Side-chain replacements in a minibinder against a SnoaL-like protein

The target was a SnoaL-like domain-containing protein from Capnocytophaga.

Target sequence: MANSVMWLGTEEKIFDKLPFEAKNWTVLDEYFYLSDYAGNSVADFDKLIALFSEDITMLSADGSQMKGKTAVISFFKQFFERNKTTKHLWETIKVAENTLETHWAVSEKRKDGTFFAFKGKDTAKLNSEGKICYLKVEFL

Starting binder sequence: MSEERYRRILIEKVEWFLEARERNPNFSPGQEEDLYAFLLAKLKRANKELGFSEEELRYFRELFRRAGLERLFDRYFSV

The two are predicted to dock like this:
Amino acid sequence: MANSVMWLGTEEKIFDKLPFEAKNWTVLDEYFYLSDYAGNSVADFDKLIALFSEDITMLSADGSQMKGKTAVISFFKQFFERNKTTKHLWETIKVAENTLETHWAVSEKRKDGTFFAFKGKDTAKLNSEGKICYLKVEFL
Amino acid sequence: MSEERYRRILIEKVEWFLEARERNPNFSPGQEEDLYAFLLAKLKRANKELGFSEEELRYFRELFRRAGLERLFDRYFSV
Repeated sequence: MANSVMWLGTEEKIFDKLPFEAKNWTVLDEYFYLSDYAGNSVADFDKLIALFSEDITMLSADGSQMKGKTAVISFFKQFFERNKTTKHLWETIKVAENTLETHWAVSEKRKDGTFFAFKGKDTAKLNSEGKICYLKVEFL
Repeated sequence: MSEERYRRILIEKVEWFLEARERNPNFSPGQEEDLYAFLLAKLKRANKELGFSEEELRYFRELFRRAGLERLFDRYFSV
């Protein structure tokens, strides 16, 4: 099965360290962690939104572009409104000085009781404050 | 986060992803294998670093067995 070995990054890189140590926990790890909780917690939602710069550009998987925190807030409100529960799996690598790449999978239980699963890749660029100023989402 | 919280979250993810498989068998074969291999790789790393009890490992194996993924589990946790 071609896809079974094609998660980006080597198995050894992906699995060398546990993510609960601060030195191994990037802003994208925090993003994927919070994405499973922020629909049910105002505090977690605020923490999620705080990871982005005011001038964030987000490219969704369908090619649409969202600019600024207001657009990102609206996106996540819609995401959390349609889902009852989500769980993500992810691994993040640093691909350049200010660029992170995360390979992820998610299983969603929609509020209508149906399940969906996706896998994808996010590419994030960070500004000088360490906030996400660019986020590109791709389905794989 | 604490080690104990990470362990609990990982156990909850195992239960969740295997429940999802049992309830929605329409996952594509490629996505399915990649997803559960990814989950098992994370479990194997967590076992190496944190240690699961024999009871916990038997529990995980039984969950994978009920989902029809026993052979895949054994590839990661073979004796």

All structures and effects on binding described here were computed by a predictive model, not measured.

Scoring of Ala20 to Thr in the binder's first helix, together with Asp34 to Ser in its second, placed the mutant far above the starting design in predicted binding. Thr20 kept the alanine's contact with target Phe115 and added a hydrogen bond to target Ser107, while position 34 only grazed target Lys119 before and after. The binder shifted, bringing its Pro25 against target Phe115 and Phe116 and costing its Trp16 a hydrogen bond to target Ser107. The threonine hydroxyl was a plausible source of the gain, but neither replacement was tried alone. This mutant became the parent, the design on which further replacements were made.

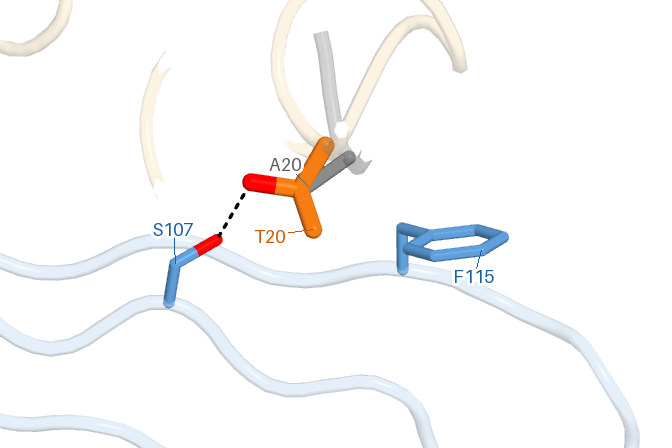
Ala20 to Thr, with the old side chain in gray, the new one in orange, and target Ser107 and Phe115 in blue. Here and below, any dashes link polar atoms that lie close in one sampled model; only those that persist from model to model count as bonds in the text.

With Asn26 to Ser, in the loop after the binder's first helix, recognition of the target was predicted to deteriorate. Asn26 had hydrogen-bonded to the target backbone at Phe115 and Ala117, whereas serine kept only the packing against target Phe116. The shorter side chain may have supported this loop arrangement less well.

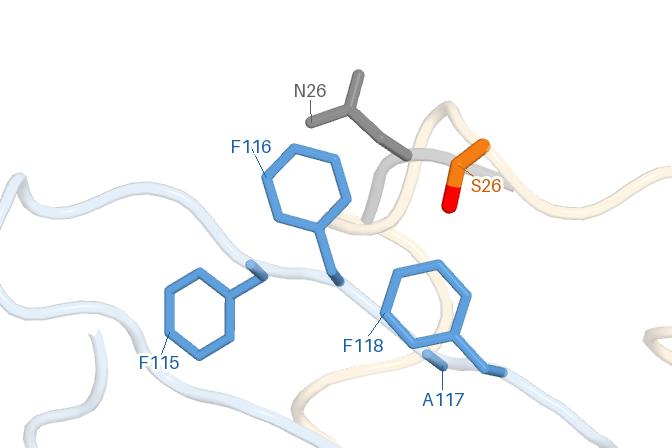
Asn26 to Ser, beside target Phe115, Phe116, Ala117 and Phe118.

A change was made to the binder's first helix: Phe17 to Asn. The predicted outcome was about the same binding, and the parent was kept. The ring had covered target strand residues Lys87 to Leu89 and Ala105 to Ser107, while asparagine merely brushed Lys87 and Leu89. The binder adopted a different pose, and the contacts did not explain why so much lost packing was tolerated.

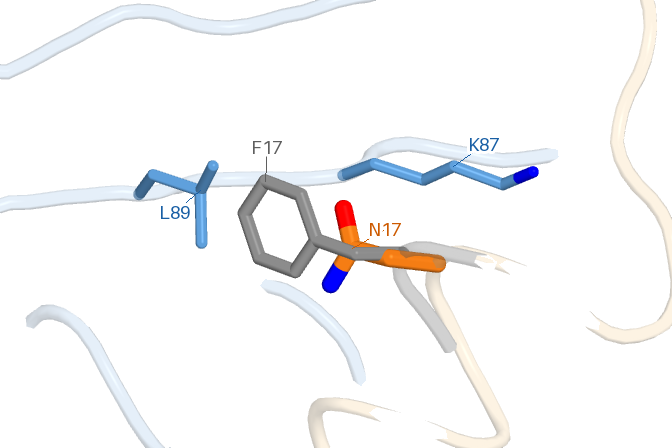
Phe17 to Asn near target Lys87 and Leu89, with the parent laid onto the new pose.

Phe17 to Asn combined with Pro25 to Ala in the binder's loop likely disfavored complex formation, by a large margin. The pose again differed from the parent's. Asn17 rested on target Leu89, and Ala25 lost the proline's contacts with target Phe115, Phe116 and Ala117. Since Asn17 alone had been tolerated, the rigid proline appeared to matter, at least when the Phe17 ring was absent.

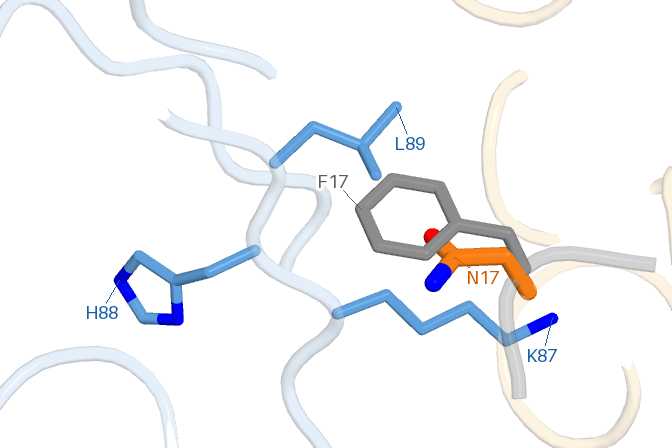
Phe17 to Asn in the double mutant, near target Lys87, His88 and Leu89, with the parent overlaid.

Scoring of Arg5 to Phe, early in the first helix, put predicted binding below the parent's. Neither residue touched the target consistently, so the ring added hydrophobic surface without finding a partner. The cost may have been indirect: as the binder shifted, its Pro25 left target Phe115 and Phe116, and its Asn26 lost a backbone hydrogen bond with target Phe115.

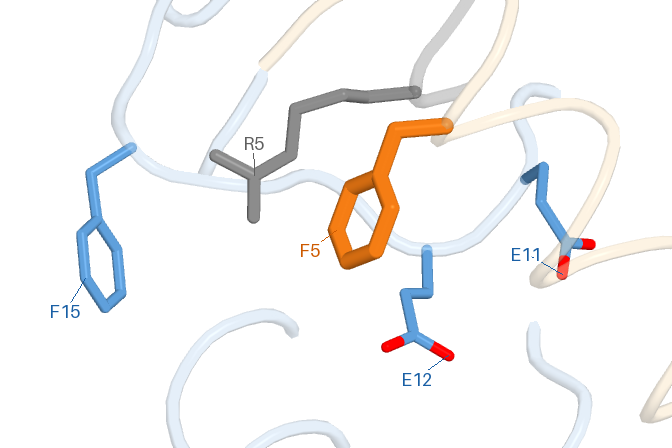
Arg5 to Phe, with target Glu11, Glu12 and Phe15.

With Ser34 to Tyr in the second helix, recognition was expected to continue essentially unaltered. Where serine had hardly reached target Lys119, tyrosine lay against it and against target Trp7 and Ala105. However, binder Trp16 lost its hydrogen bond to the backbone of target Ser107 and its contact with target Lys109. Gains and losses perhaps cancelled, and Ser34 stayed.

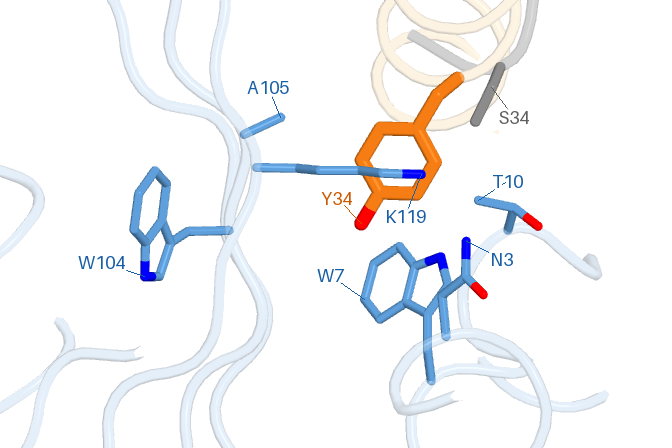
Ser34 to Tyr near target Trp7, Ala105 and Lys119, with the parent overlaid.

Another mutant changed Gln31 to Tyr in the second helix. The computed outcome for binding was a decline. Glutamine had touched target Leu140 and hydrogen-bonded to its backbone; tyrosine instead packed and hydrogen-bonded with target Lys119. In the shifted pose, binder Phe17 came off target Ala105 and Val106, suggesting that the larger residue was accommodated at the expense of central packing.

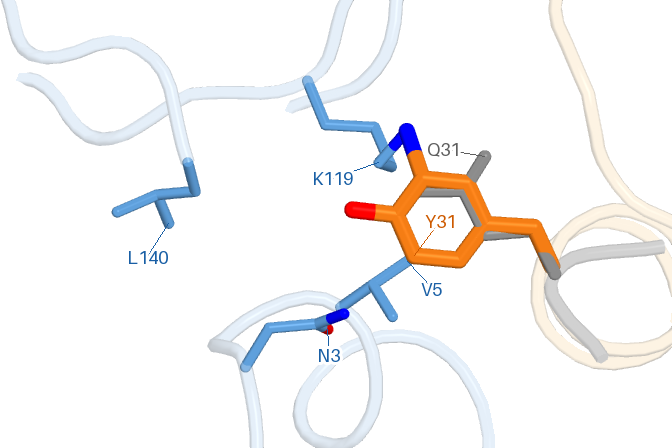
Gln31 to Tyr near target Lys119 and Leu140, with the parent overlaid.

Leu39 to Trp, also in the second helix, was predicted to disfavor complex formation strongly. Both side chains sat against target Leu89, so the indole gained no new partner. Its bulk probably displaced the binder, whose Lys13 lost contact with target Leu89 and whose Pro25 moved off target Phe115 and Phe116.

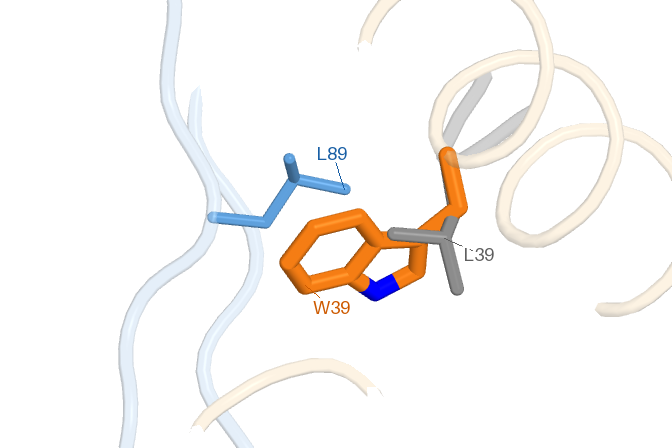
Leu39 to Trp beside target Leu89, with the parent overlaid.

Scoring of Phe17 to Ser with Leu39 to Met, one in each of these helices, placed predicted binding far below the parent's. Ser17 made no lasting contact where the ring had spanned two target strands, and Met39 only skimmed target Leu89. Binder Thr20 also lost its hydrogen bond to target Ser107. Thinner hydrophobic cover around target Leu89 was a reasonable explanation, though the two replacements could not be separated.

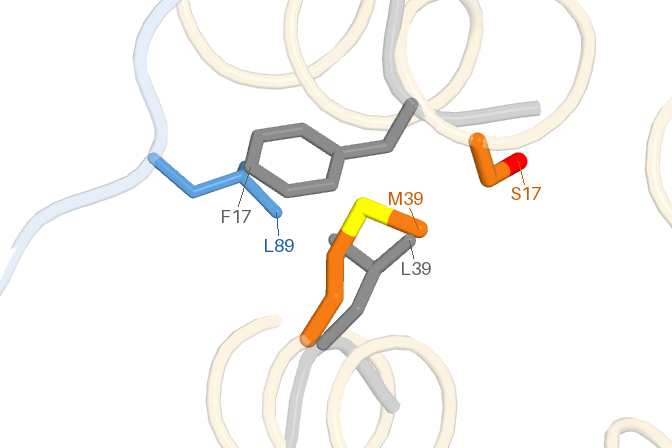
Phe17 to Ser and Leu39 to Met around target Leu89, with the parent overlaid.

Once Phe27 to Glu was made in the binder's loop, modelled recognition deteriorated. Phenylalanine had rested on target Ala117, whereas glutamate scarcely reached target Phe115, and the binder took a different pose. A carboxylate is costly to bury and was presumably a poor match for this nonpolar patch.

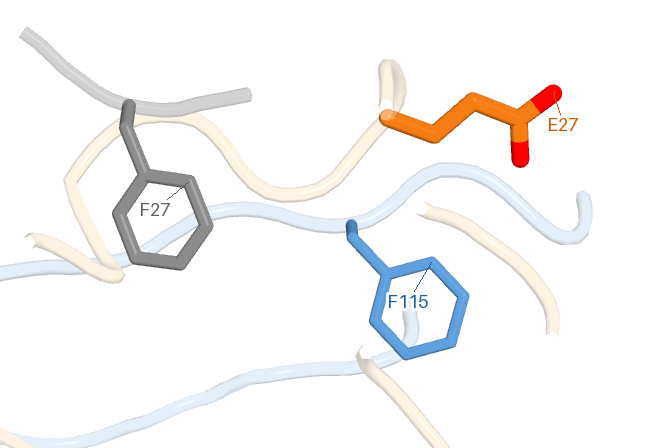
Phe27 to Glu near target Phe115, with the parent overlaid.

A change was made at the end of the first helix: Arg23 to His. Predicted binding declined. Both residues leaned on target Phe115, but the binder shifted, separating its Phe17 from target Ala105 and its Pro25 from target Phe115 and Phe116. The long, flexible arginine may have fitted against the aromatic ring more easily than the compact histidine.

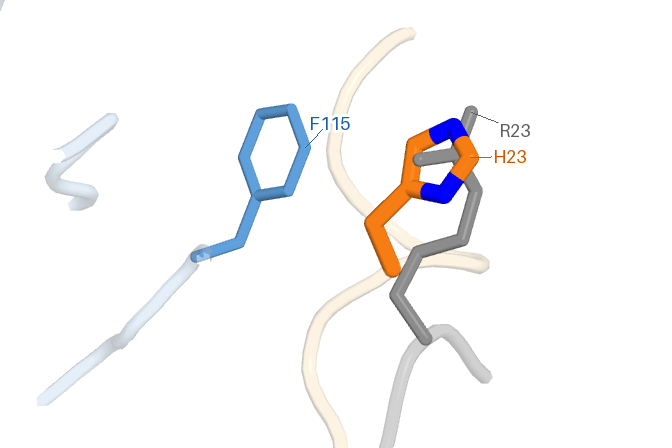
Arg23 to His beside target Phe115.

Ser2 to Ala, at the binder's amino terminus, likely left complex formation unaffected. A glancing contact with target Phe15 became a packing contact, as suits a methyl group beside a ring. This small peripheral gain seemed to count for little, and it was not carried forward.

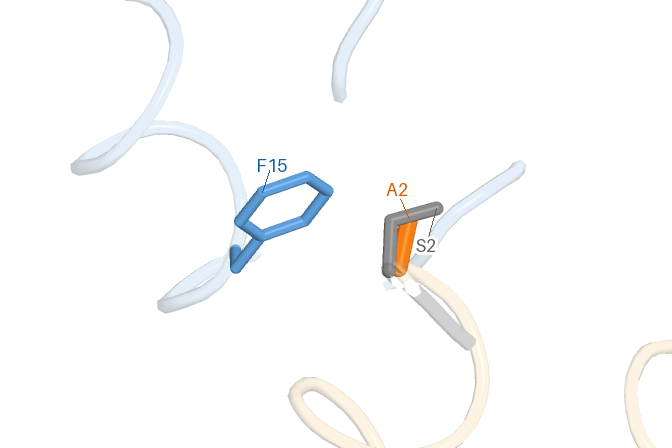
Ser2 to Ala beside target Phe15.

Scoring of Phe17 to Met in the first helix put the mutant far below the parent in predicted binding. Methionine still reached target Lys87 and Leu89 but gave up the strand from Ala105 to Ser107, and binder Trp16 and Thr20 both lost hydrogen bonds to target Ser107. Near the parent's pose, a flexible hydrophobic chain apparently could not stand in for the broad ring. Asparagine, when introduced alone, may have escaped this penalty through its different pose.

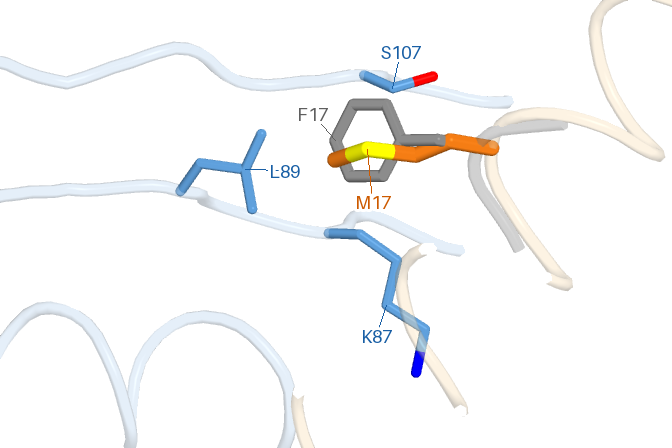
Phe17 to Met near target Lys87, Leu89 and Ser107, with the parent overlaid.

With Trp16 to Leu in the first helix, recognition was predicted to improve. Leucine kept the contacts with target Thr85, Lys87 and Ser107, exchanged Lys109 for Thr86, and hydrogen-bonded to Ser107 through its own backbone. The smaller side chain may have let the helix settle differently: binder Glu12 gained a salt bridge with target Lys87, and binder Glu19 reached target Phe115. Binder Pro25 left target Phe115 and Phe116 here too, so that loss was not always decisive. This mutant became the parent.

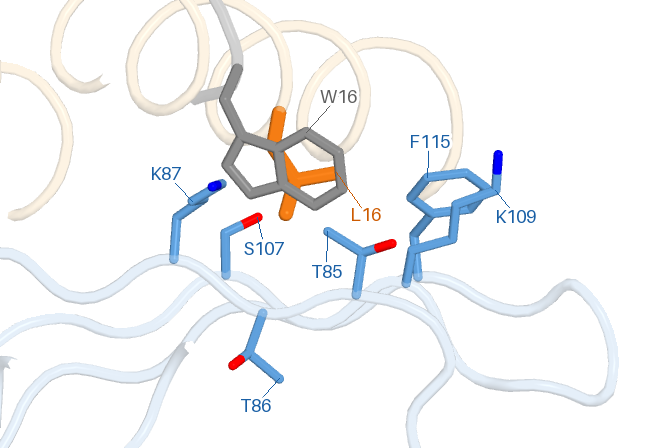
Trp16 to Leu among target Thr85, Thr86, Lys87, Ser107 and Lys109.

Two changes were made to the binder: Glu19 to Leu in the first helix and Leu39 to Arg in the second. The outcome was a steep decline in predicted binding. The original residues had touched target Phe115 and Leu89, respectively, but the mutant could not be placed reliably, leaving its contacts unknown. A charge beside the hydrophobic Leu89 of the target was one possible cause, although neither replacement was isolated.

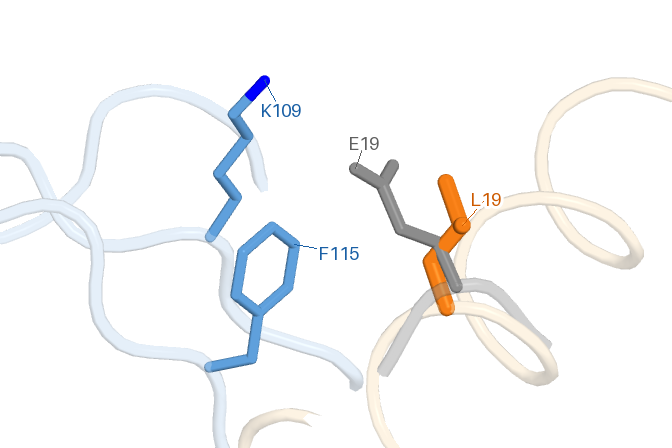
Glu19 to Leu near target Lys109 and Phe115, with the mutant laid onto the parent's pose.

Tyr6 to Gln, early in the first helix, likely favored complex formation. Tyrosine had spread across target loop residues Leu18, Pro19 and Phe20, while glutamine touched only Pro19. Its neighbors took over, with binder Ile9 meeting target Leu18, and binder Leu10 and Lys13 meeting target Phe20. Removing the ring seemingly let more of the helix lie against the loop. This mutant became the parent.

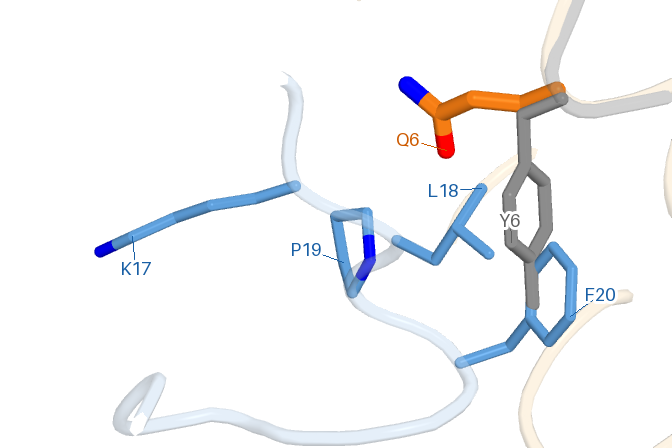
Tyr6 to Gln beside target Lys17, Leu18, Pro19 and Phe20.

Scoring of Phe38 to Leu with Arg45 to Tyr, both in the second helix, placed predicted binding far below the parent's. Phe38 had covered target Leu89, Trp90, Glu91, Trp104 and Ala105, whereas leucine reached only target Leu8 in a shifted pose. Tyr45 hydrogen-bonded to target Glu21, giving up the arginine's salt bridge with target Glu91 and its hold on target Phe20. The lost aromatic packing, the lost charge pair or both could have been responsible.

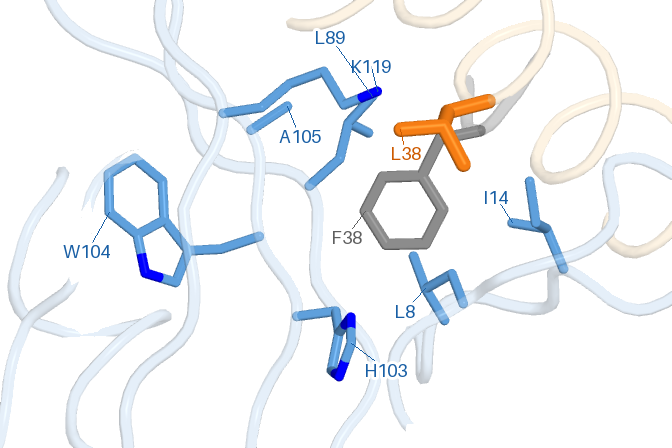
Phe38 to Leu, with target Leu8, Leu89, Trp104 and Ala105.

The best design overall carried Tyr6 to Gln, Trp16 to Leu, Ala20 to Thr and Asp34 to Ser. Its interface was modelled with confidence, and its predicted binding was far better than the starting design's.

Final binder sequence: MSEERQRRILIEKVELFLETRERNPNFSPGQEESLYAFLLAKLKRANKELGFSEEELRYFRELFRRAGLERLFDRYFSV

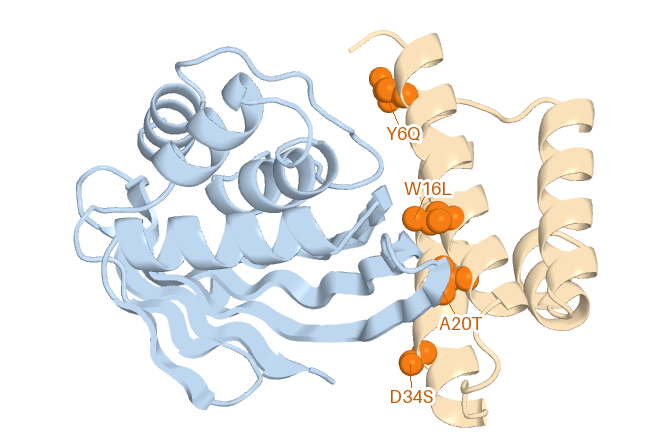
The final complex, with the target in pale blue, the binder in pale orange and the replaced side chains as orange spheres.

Overall, the predictions favored hydrophobic cover over the target strands around Leu89 and Ala105, supplied by binder Phe17, Phe38 and Leu39. Beside target Ser107, they preferred leucine to tryptophan at binder position 16, along with a small hydrogen-bonding Thr20, which was only introduced together with Ser34. They also favored keeping binder Arg23, Asn26 and Phe27 near the target strand from Phe115 to Ala117, retaining Gln31, and using glutamine rather than tyrosine at position 6. Complementary charges bordered the modelled interface, pairing binder Glu12 with target Lys87, and binder Lys13, Lys42 and Arg45 with target Glu21 or Glu91. The predictions argued against methionine at binder position 17, great bulk at 39, an acid at 27, new aromatic rings at 5 or 31, and giving up Phe38 and Arg45 together.